Recognition of a bacterial NIPSNAP domain protein by a nanobody

The target is a bacterial protein containing a NIPSNAP domain. Its site combines a helical surface with a neighbouring strand, and the binder is a nanobody of 125 residues, numbered sequentially along the chain. All structures and binding outcomes here come from computation, not experiment.

Target sequence: MITYIELWKAKSTWNDLSKEERENYTNGLGPAIQKLLDNGVQIISWGANDTATVKKVGYDYFAVWSFPSEDAAREFEKMVESVGWHNYFDQVNASGMTTSPQEVIGQMIQAEALAV

Starting nanobody: QVQLVESGGGSVQAGGSLRLSCAASGNIRSFALMGWFRQGPGKEREGVASIMISLSLTFYTDSVKGRFTISQDNAKNTIYLQMNSLKPEDTAMYFCAGTREWFSPQLDPGLYDYWGRGTQVTVSS

The predicted pose of the binder on its target:
Amino acid sequence: MITYIELWKAKSTWNDLSKEERENYTNGLGPAIQKLLDNGVQIISWGANDTATVKKVGYDYFAVWSFPSEDAAREFEKMVESVGWHNYFDQVNASGMTTSPQEVIGQMIQAEALAV
Amino acid sequence: QVQLVESGGGSVQAGGSLRLSCAASGNIRSFALMGWFRQGPGKEREGVASIMISLSLTFYTDSVKGRFTISQDNAKNTIYLQMNSLKPEDTAMYFCAGTREWFSPQLDPGLYDYWGRGTQVTVSS
């Protein structure tokens, strides 16, 4: 199971579209997203980044997904490219195997030994 | 303030089909999610299918996948549940529900705020 975080911000190419053009683009995303859901992908959370957040990122929106495998995450990335998303949005991602706080803390402790 | 009214329930033999309708008194695009829930005799209310109105994304409980289809008609402010290949275990009171807030899991009845009165579906063997 893979946790996948997207953070994106609109480019001028998006902002210069009409409201109708933006609606048409987003309505066209439905079938691609439905295919992901049918294959076991889960929407965990989407939202707008709060401007009051301390150490905030320079992006406007976030999405959190759960993927059943690494292969599903790679197929998602291909789909995002194929729909032209990056023509309209600057984006950064973070992803990895979903583990536990205990496992993450343990890895952080060991990194002093590894980061010499 | 938005009212939800179900229709299309009834009795059918196993293997048959029914189509449920849920008419909203207001604009369904004000909802993030709408869905169908059911409660069988002696059972808790469970999610059957839901739809994210903005993108028409659909979510189904495992027992109905491939047999039931949720859909929307924004012009009529209505959602539908097409129920095919009906089984006696599908017998239940079916409720339409809606919420203005997105959430996960999308089939959790405790997170929906607007409810219809229900329509009975009875599937005989």

At the outset, CDR2 of the nanobody supplies most contacts. Its L57 lies against target G30, I33, Q34 and L37, while L55 meets target W46, F59 meets target L37, and T58 hydrogen-bonds to target Q34. From CDR3, W102 rests on target I43. Every swap below is in the nanobody, and each mutant is built from and compared with the working design, the best so far.

The mutant carrying S54N in CDR2 and S104G in CDR3 ranks far worse. The serines only graze the target, S54 at N27 and S104 at I43 and I44, and the mutant cannot be placed reliably. Such light contacts do not explain the loss.

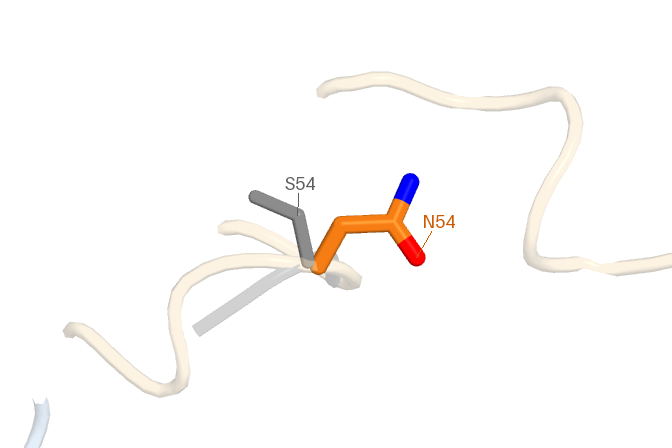
S54N is overlaid on the earlier pose, with the old side chain gray and the new one orange; target residues, blue in close-ups, are too distant to appear. Here and below, any dashes link polar atoms that lie close in one sampled model; the discussion ignores those that don't recur across predictions.

Combining S54G, S56G and F59M in CDR2 is computed to be highly unfavorable. The serines lightly touch target N27 and Q34, and F59 covers target L37, but the mutant has no dependable binding mode. Two glycines may loosen the loop, while methionine gives up a flat aromatic face.

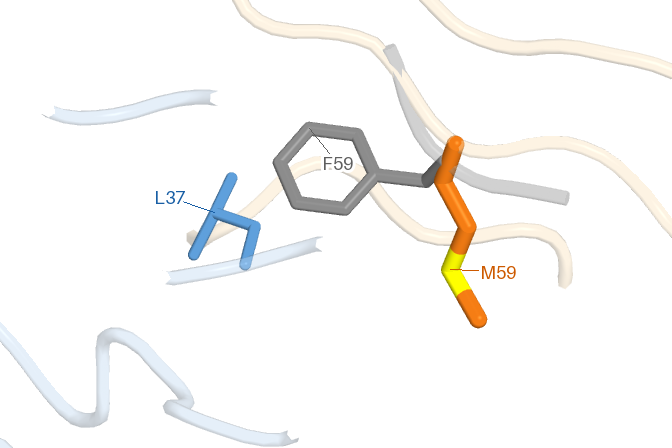
F59M is shown with target L37.

S56G together with the CDR3 swaps E101K and Q106E gives a much poorer predicted binder, of uncertain placement. Nanobody E101 has no steady target contact, and S56 and Q106 merely brush target Q34 and I43. Altered loop shape or charge could be responsible, but the contacts offer no answer.

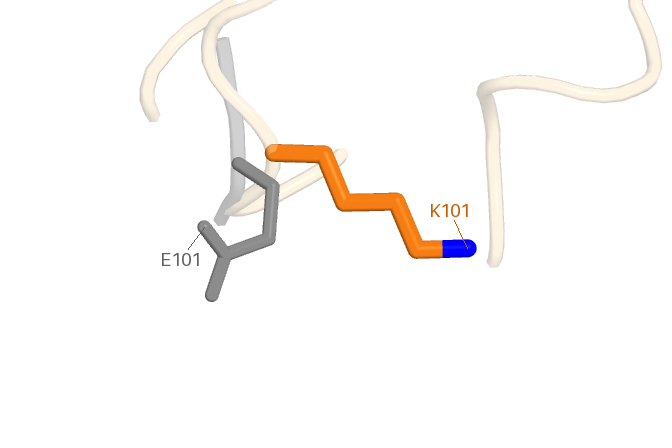
E101K is overlaid on the earlier pose, with no target residue near enough to draw.

With L55V, L57M and F59V, the mutant is far inferior by the score. These swaps alter the hydrophobic side chains facing target W46 and the helix from G30 to L37, and no convincing complex forms. Valine has less reach than either residue it replaces, so hydrophobic character without matching shape may be insufficient.

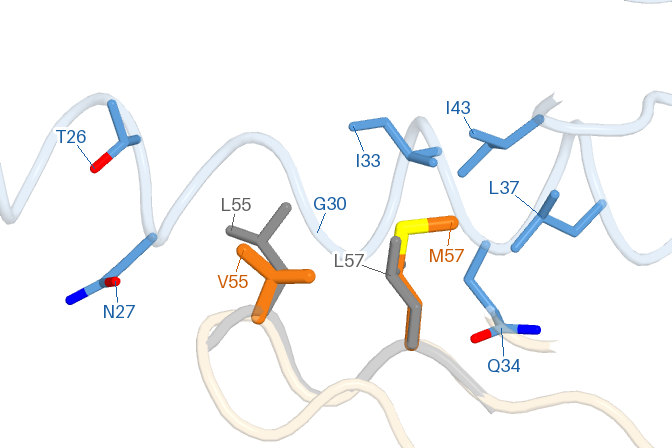
L57M and L55V are overlaid on the earlier pose, near target G30, I33, Q34 and L37.

L55F with Q106Y is predicted to diminish binding sharply. Aromatic rings replace the leucine against target W46 and a glutamine at the fringe of target I43, leaving the orientation unresolved. Either ring might crowd the interface.

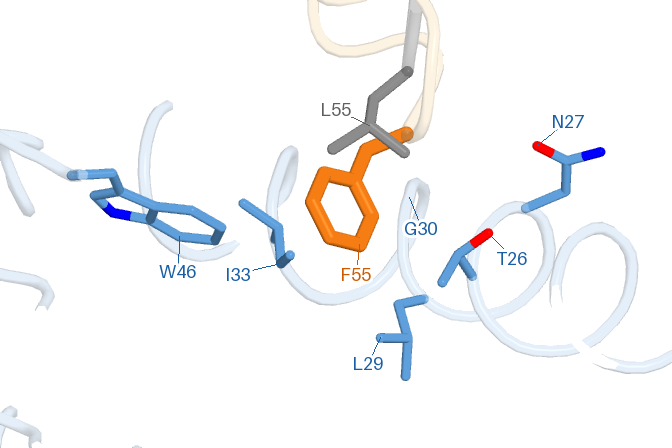
L55F is shown near target T26, N27, I33 and W46.

The combination of T58R, F59W and S104T ranks better and becomes the working design. Nanobody R58 keeps the backbone hydrogen bond to target Q34 and trades threonine's other hydrogen bond for packing against that residue. W59 covers target L37 as phenylalanine did, and T104 still only skims I43 and I44. Arginine's long chain and tryptophan's broader ring plausibly bury more of the helix, though their contributions cannot be separated.

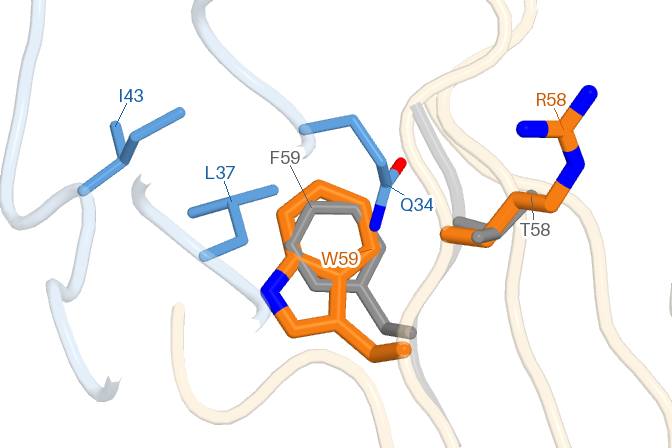
T58R and F59W are shown with target Q34, L37 and I43.

Introducing L55I and L57M is computed to be very unfavorable. In the working design, L55 lightly touches target T26, G30, I33 and W46, while L57 remains seated on the helix. The mutant finds no reliable position despite the conservative chemistry, suggesting that leucine's particular branching matters at one or both places.

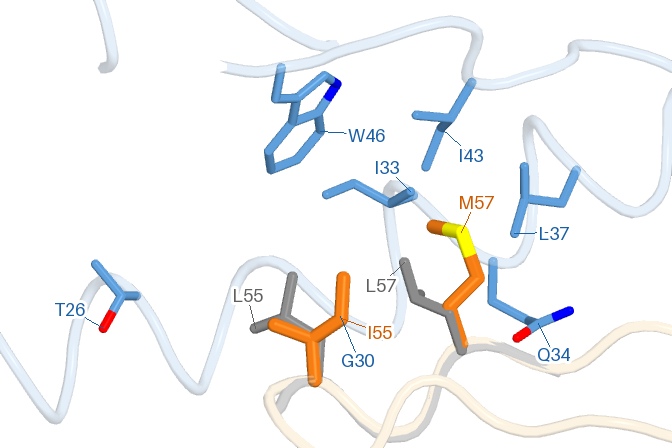
L57M and L55I are overlaid on the earlier pose, near target G30, I33, L37 and W46.

R58L with W102F ranks about the same, and the working design stands. Nanobody L58 preserves both the backbone hydrogen bond and the packing at target Q34, so arginine's charge appears dispensable in this setting. F102 rests on target I43 as tryptophan did, and the unchanged T104 gains a hydrogen bond to the backbone of I43.

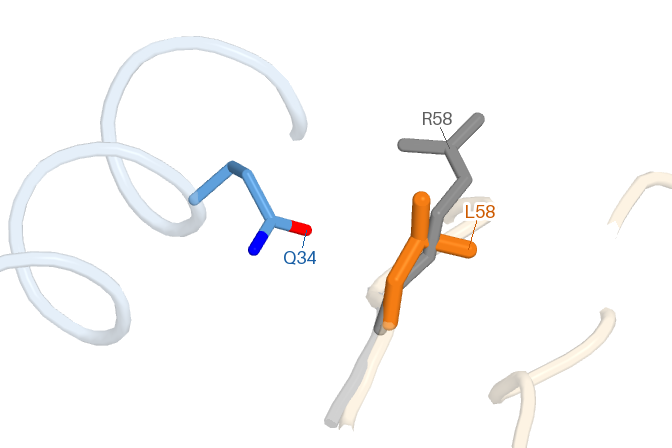
R58L is shown with target Q34.

The pair S54R and T104N is predicted to boost binding, and both swaps enter the working design. Where S54 had no steady contact, R54 hydrogen-bonds to target T26 and N27. N104 turns a glancing contact with the strand into a hydrogen bond to the backbone of target I43. Arginine's reach and asparagine's amide seem to suit these polar partners on either side of the hydrophobic patch, although either swap could account for the gain.

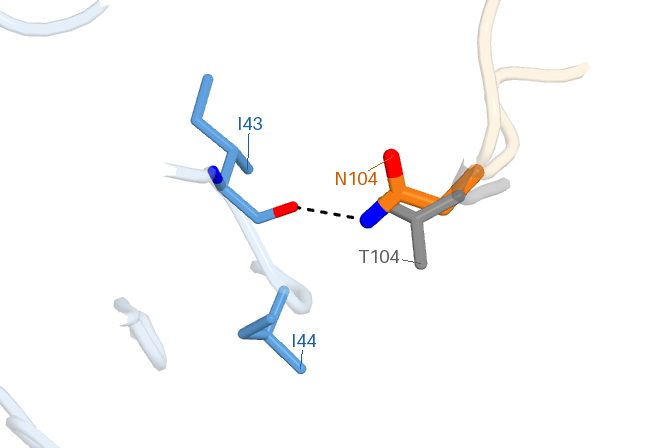
T104N is shown with target I43 and I44.

R54K and L57K together yield a far poorer predicted binder, with no settled orientation. Lysine retains the charge at position 54 but lacks the guanidinium group suited to bridging target T26 and N27. At position 57 it brings a charge toward target I33 and L37, where burial is probably costly.

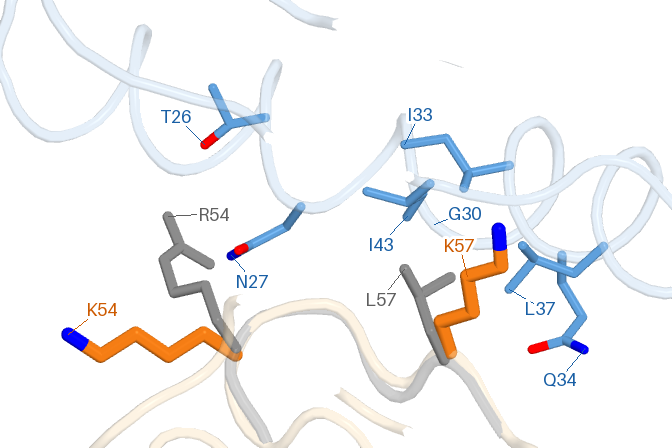
L57K and R54K are overlaid on the earlier pose, near target T26, N27, I33 and L37.

A mutant with L55N, S56L and R58T ranks much worse and cannot be positioned with confidence. It makes the leucine now lying against target N27 polar, enlarges the serine beside target Q34, and shortens the side chain resting on Q34. Threonine 58 was compatible with the starting complex, which casts more suspicion on the other swaps.

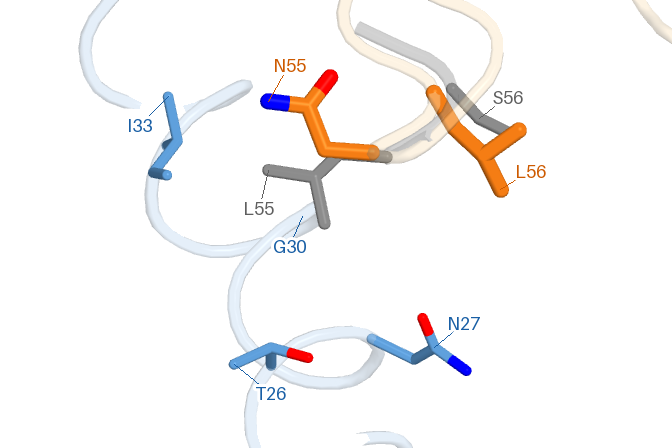
L55N and S56L are overlaid on the earlier pose, near target T26, N27, G30 and I33.

R54H with W102L is inferior by the score. Nanobody H54 only brushes target N27, losing arginine's hydrogen bonds to T26 and N27, and R58 no longer lies against target Q34. L102 keeps contact with target I43 and adds W46, which nanobody M52 and L55 also reach, while N104 settles against target I44. The added packing apparently fails to repay what is lost along the helix.

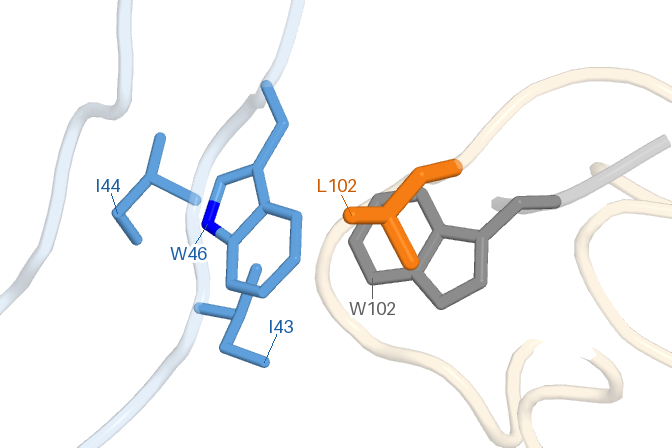
W102L is shown with target I43, I44 and W46.

Placing tyrosines through L55Y and R58Y is computed to be strongly unfavorable. The original side chains lie against target N27 and Q34, whereas the mutant has no trustworthy placement. Rigid rings may fit this helical face less readily than aliphatic chains.

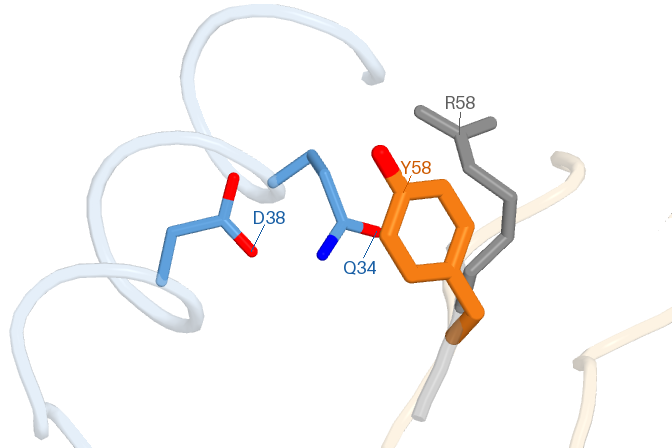
R58Y is shown with target Q34 and D38.

S56M with L57W is predicted to diminish binding greatly, and the complex is left undefined. Both swaps add bulk, one at the edge of target Q34 and the other over G30, I33, Q34 and L37. The shallow hollow that glycine leaves on the helix may accommodate leucine but not an indole ring.

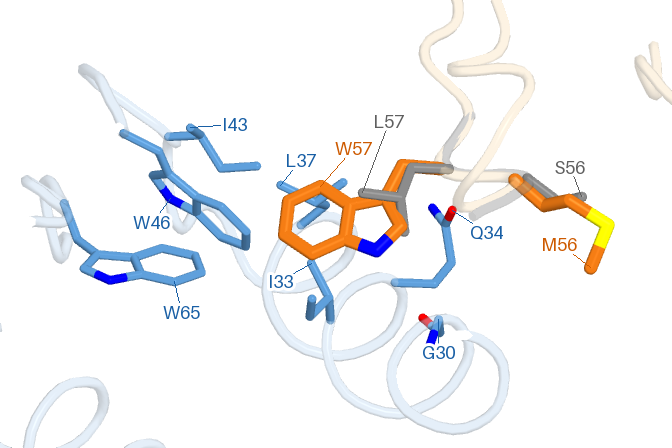
L57W and S56M are overlaid on the earlier pose, near target G30, I33, Q34 and L37.

The swaps R54Q and L57S leave the mutant far inferior by the score, again without a credible binding mode. Glutamine may fall short of arginine's partners, target T26 and N27, and serine offers little to cover the hydrophobic helix patch that leucine occupied.

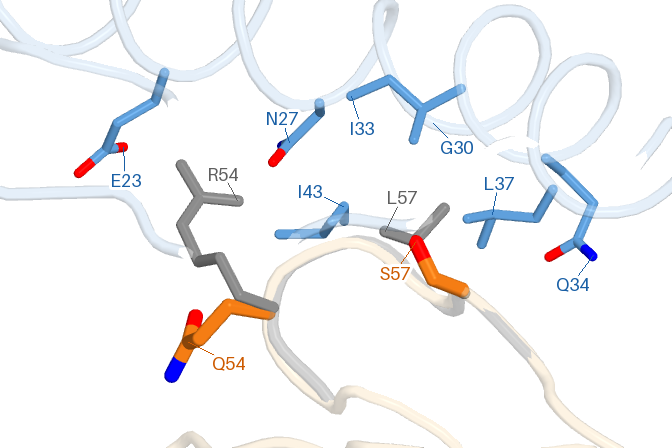
L57S and R54Q are overlaid on the earlier pose, near target N27, G30, I33 and L37.

L55W with S56Q ranks far worse. Instead of leucine's contact with target N27, W55 hydrogen-bonds to the backbone of target T26 and lies against T26, I33 and W46. Q56 touches target Q34 as lightly as serine did, while R58 loses its packing there. The large ring may shift the loop, so that new local contacts come at the expense of overall fit.

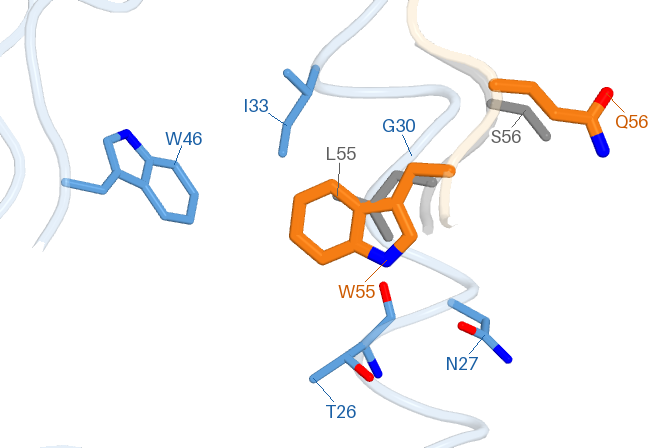
L55W and S56Q are shown near target T26, N27, I33 and W46.

The best design overall carries S54R, T58R, F59W and S104N relative to the start. It is a far better predicted binder than the starting nanobody, although its modelled interface is only moderately certain.

Final nanobody: QVQLVESGGGSVQAGGSLRLSCAASGNIRSFALMGWFRQGPGKEREGVASIMIRLSLRWYTDSVKGRFTISQDNAKNTIYLQMNSLKPEDTAMYFCAGTREWFNPQLDPGLYDYWGRGTQVTVSS

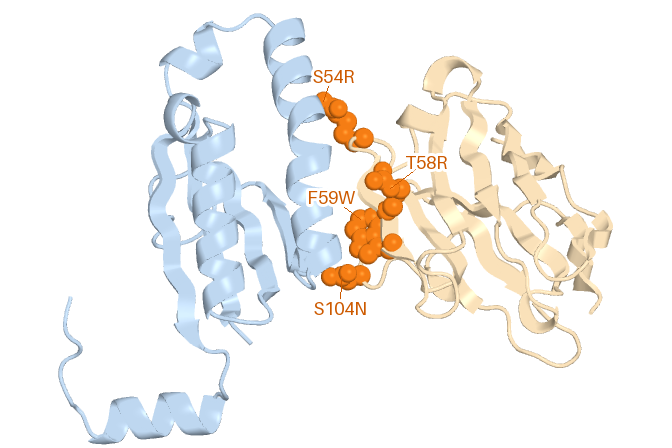
The whole final complex has the target in pale blue, the nanobody in pale orange, and side chains that differ from the start as orange spheres.

For this target, the predictions favor a hydrophobic centre flanked by hydrogen bonds. In CDR2, that means leucine 57 over target G30, I33, Q34 and L37, leucine 55 near target N27, and a small serine between them. Position 58 suits arginine or leucine, packing along target Q34 while keeping the backbone hydrogen bond, and position 59 suits an aromatic ring over target L37. Arginine 54 reaches the polar target residues T26 and N27. In CDR3, the preference is for tryptophan or phenylalanine at 102 against target I43, with asparagine 104 bonding to that residue's backbone.

The predictions argue against glycines in the contacting loops, shorter replacements for arginine 54, and changes of size, shape or polarity at positions 55 to 57. Every mutant altering that stretch ranks far worse, but each carries several swaps, so the evidence supports preserving the segment as a whole more firmly than any single residue in it.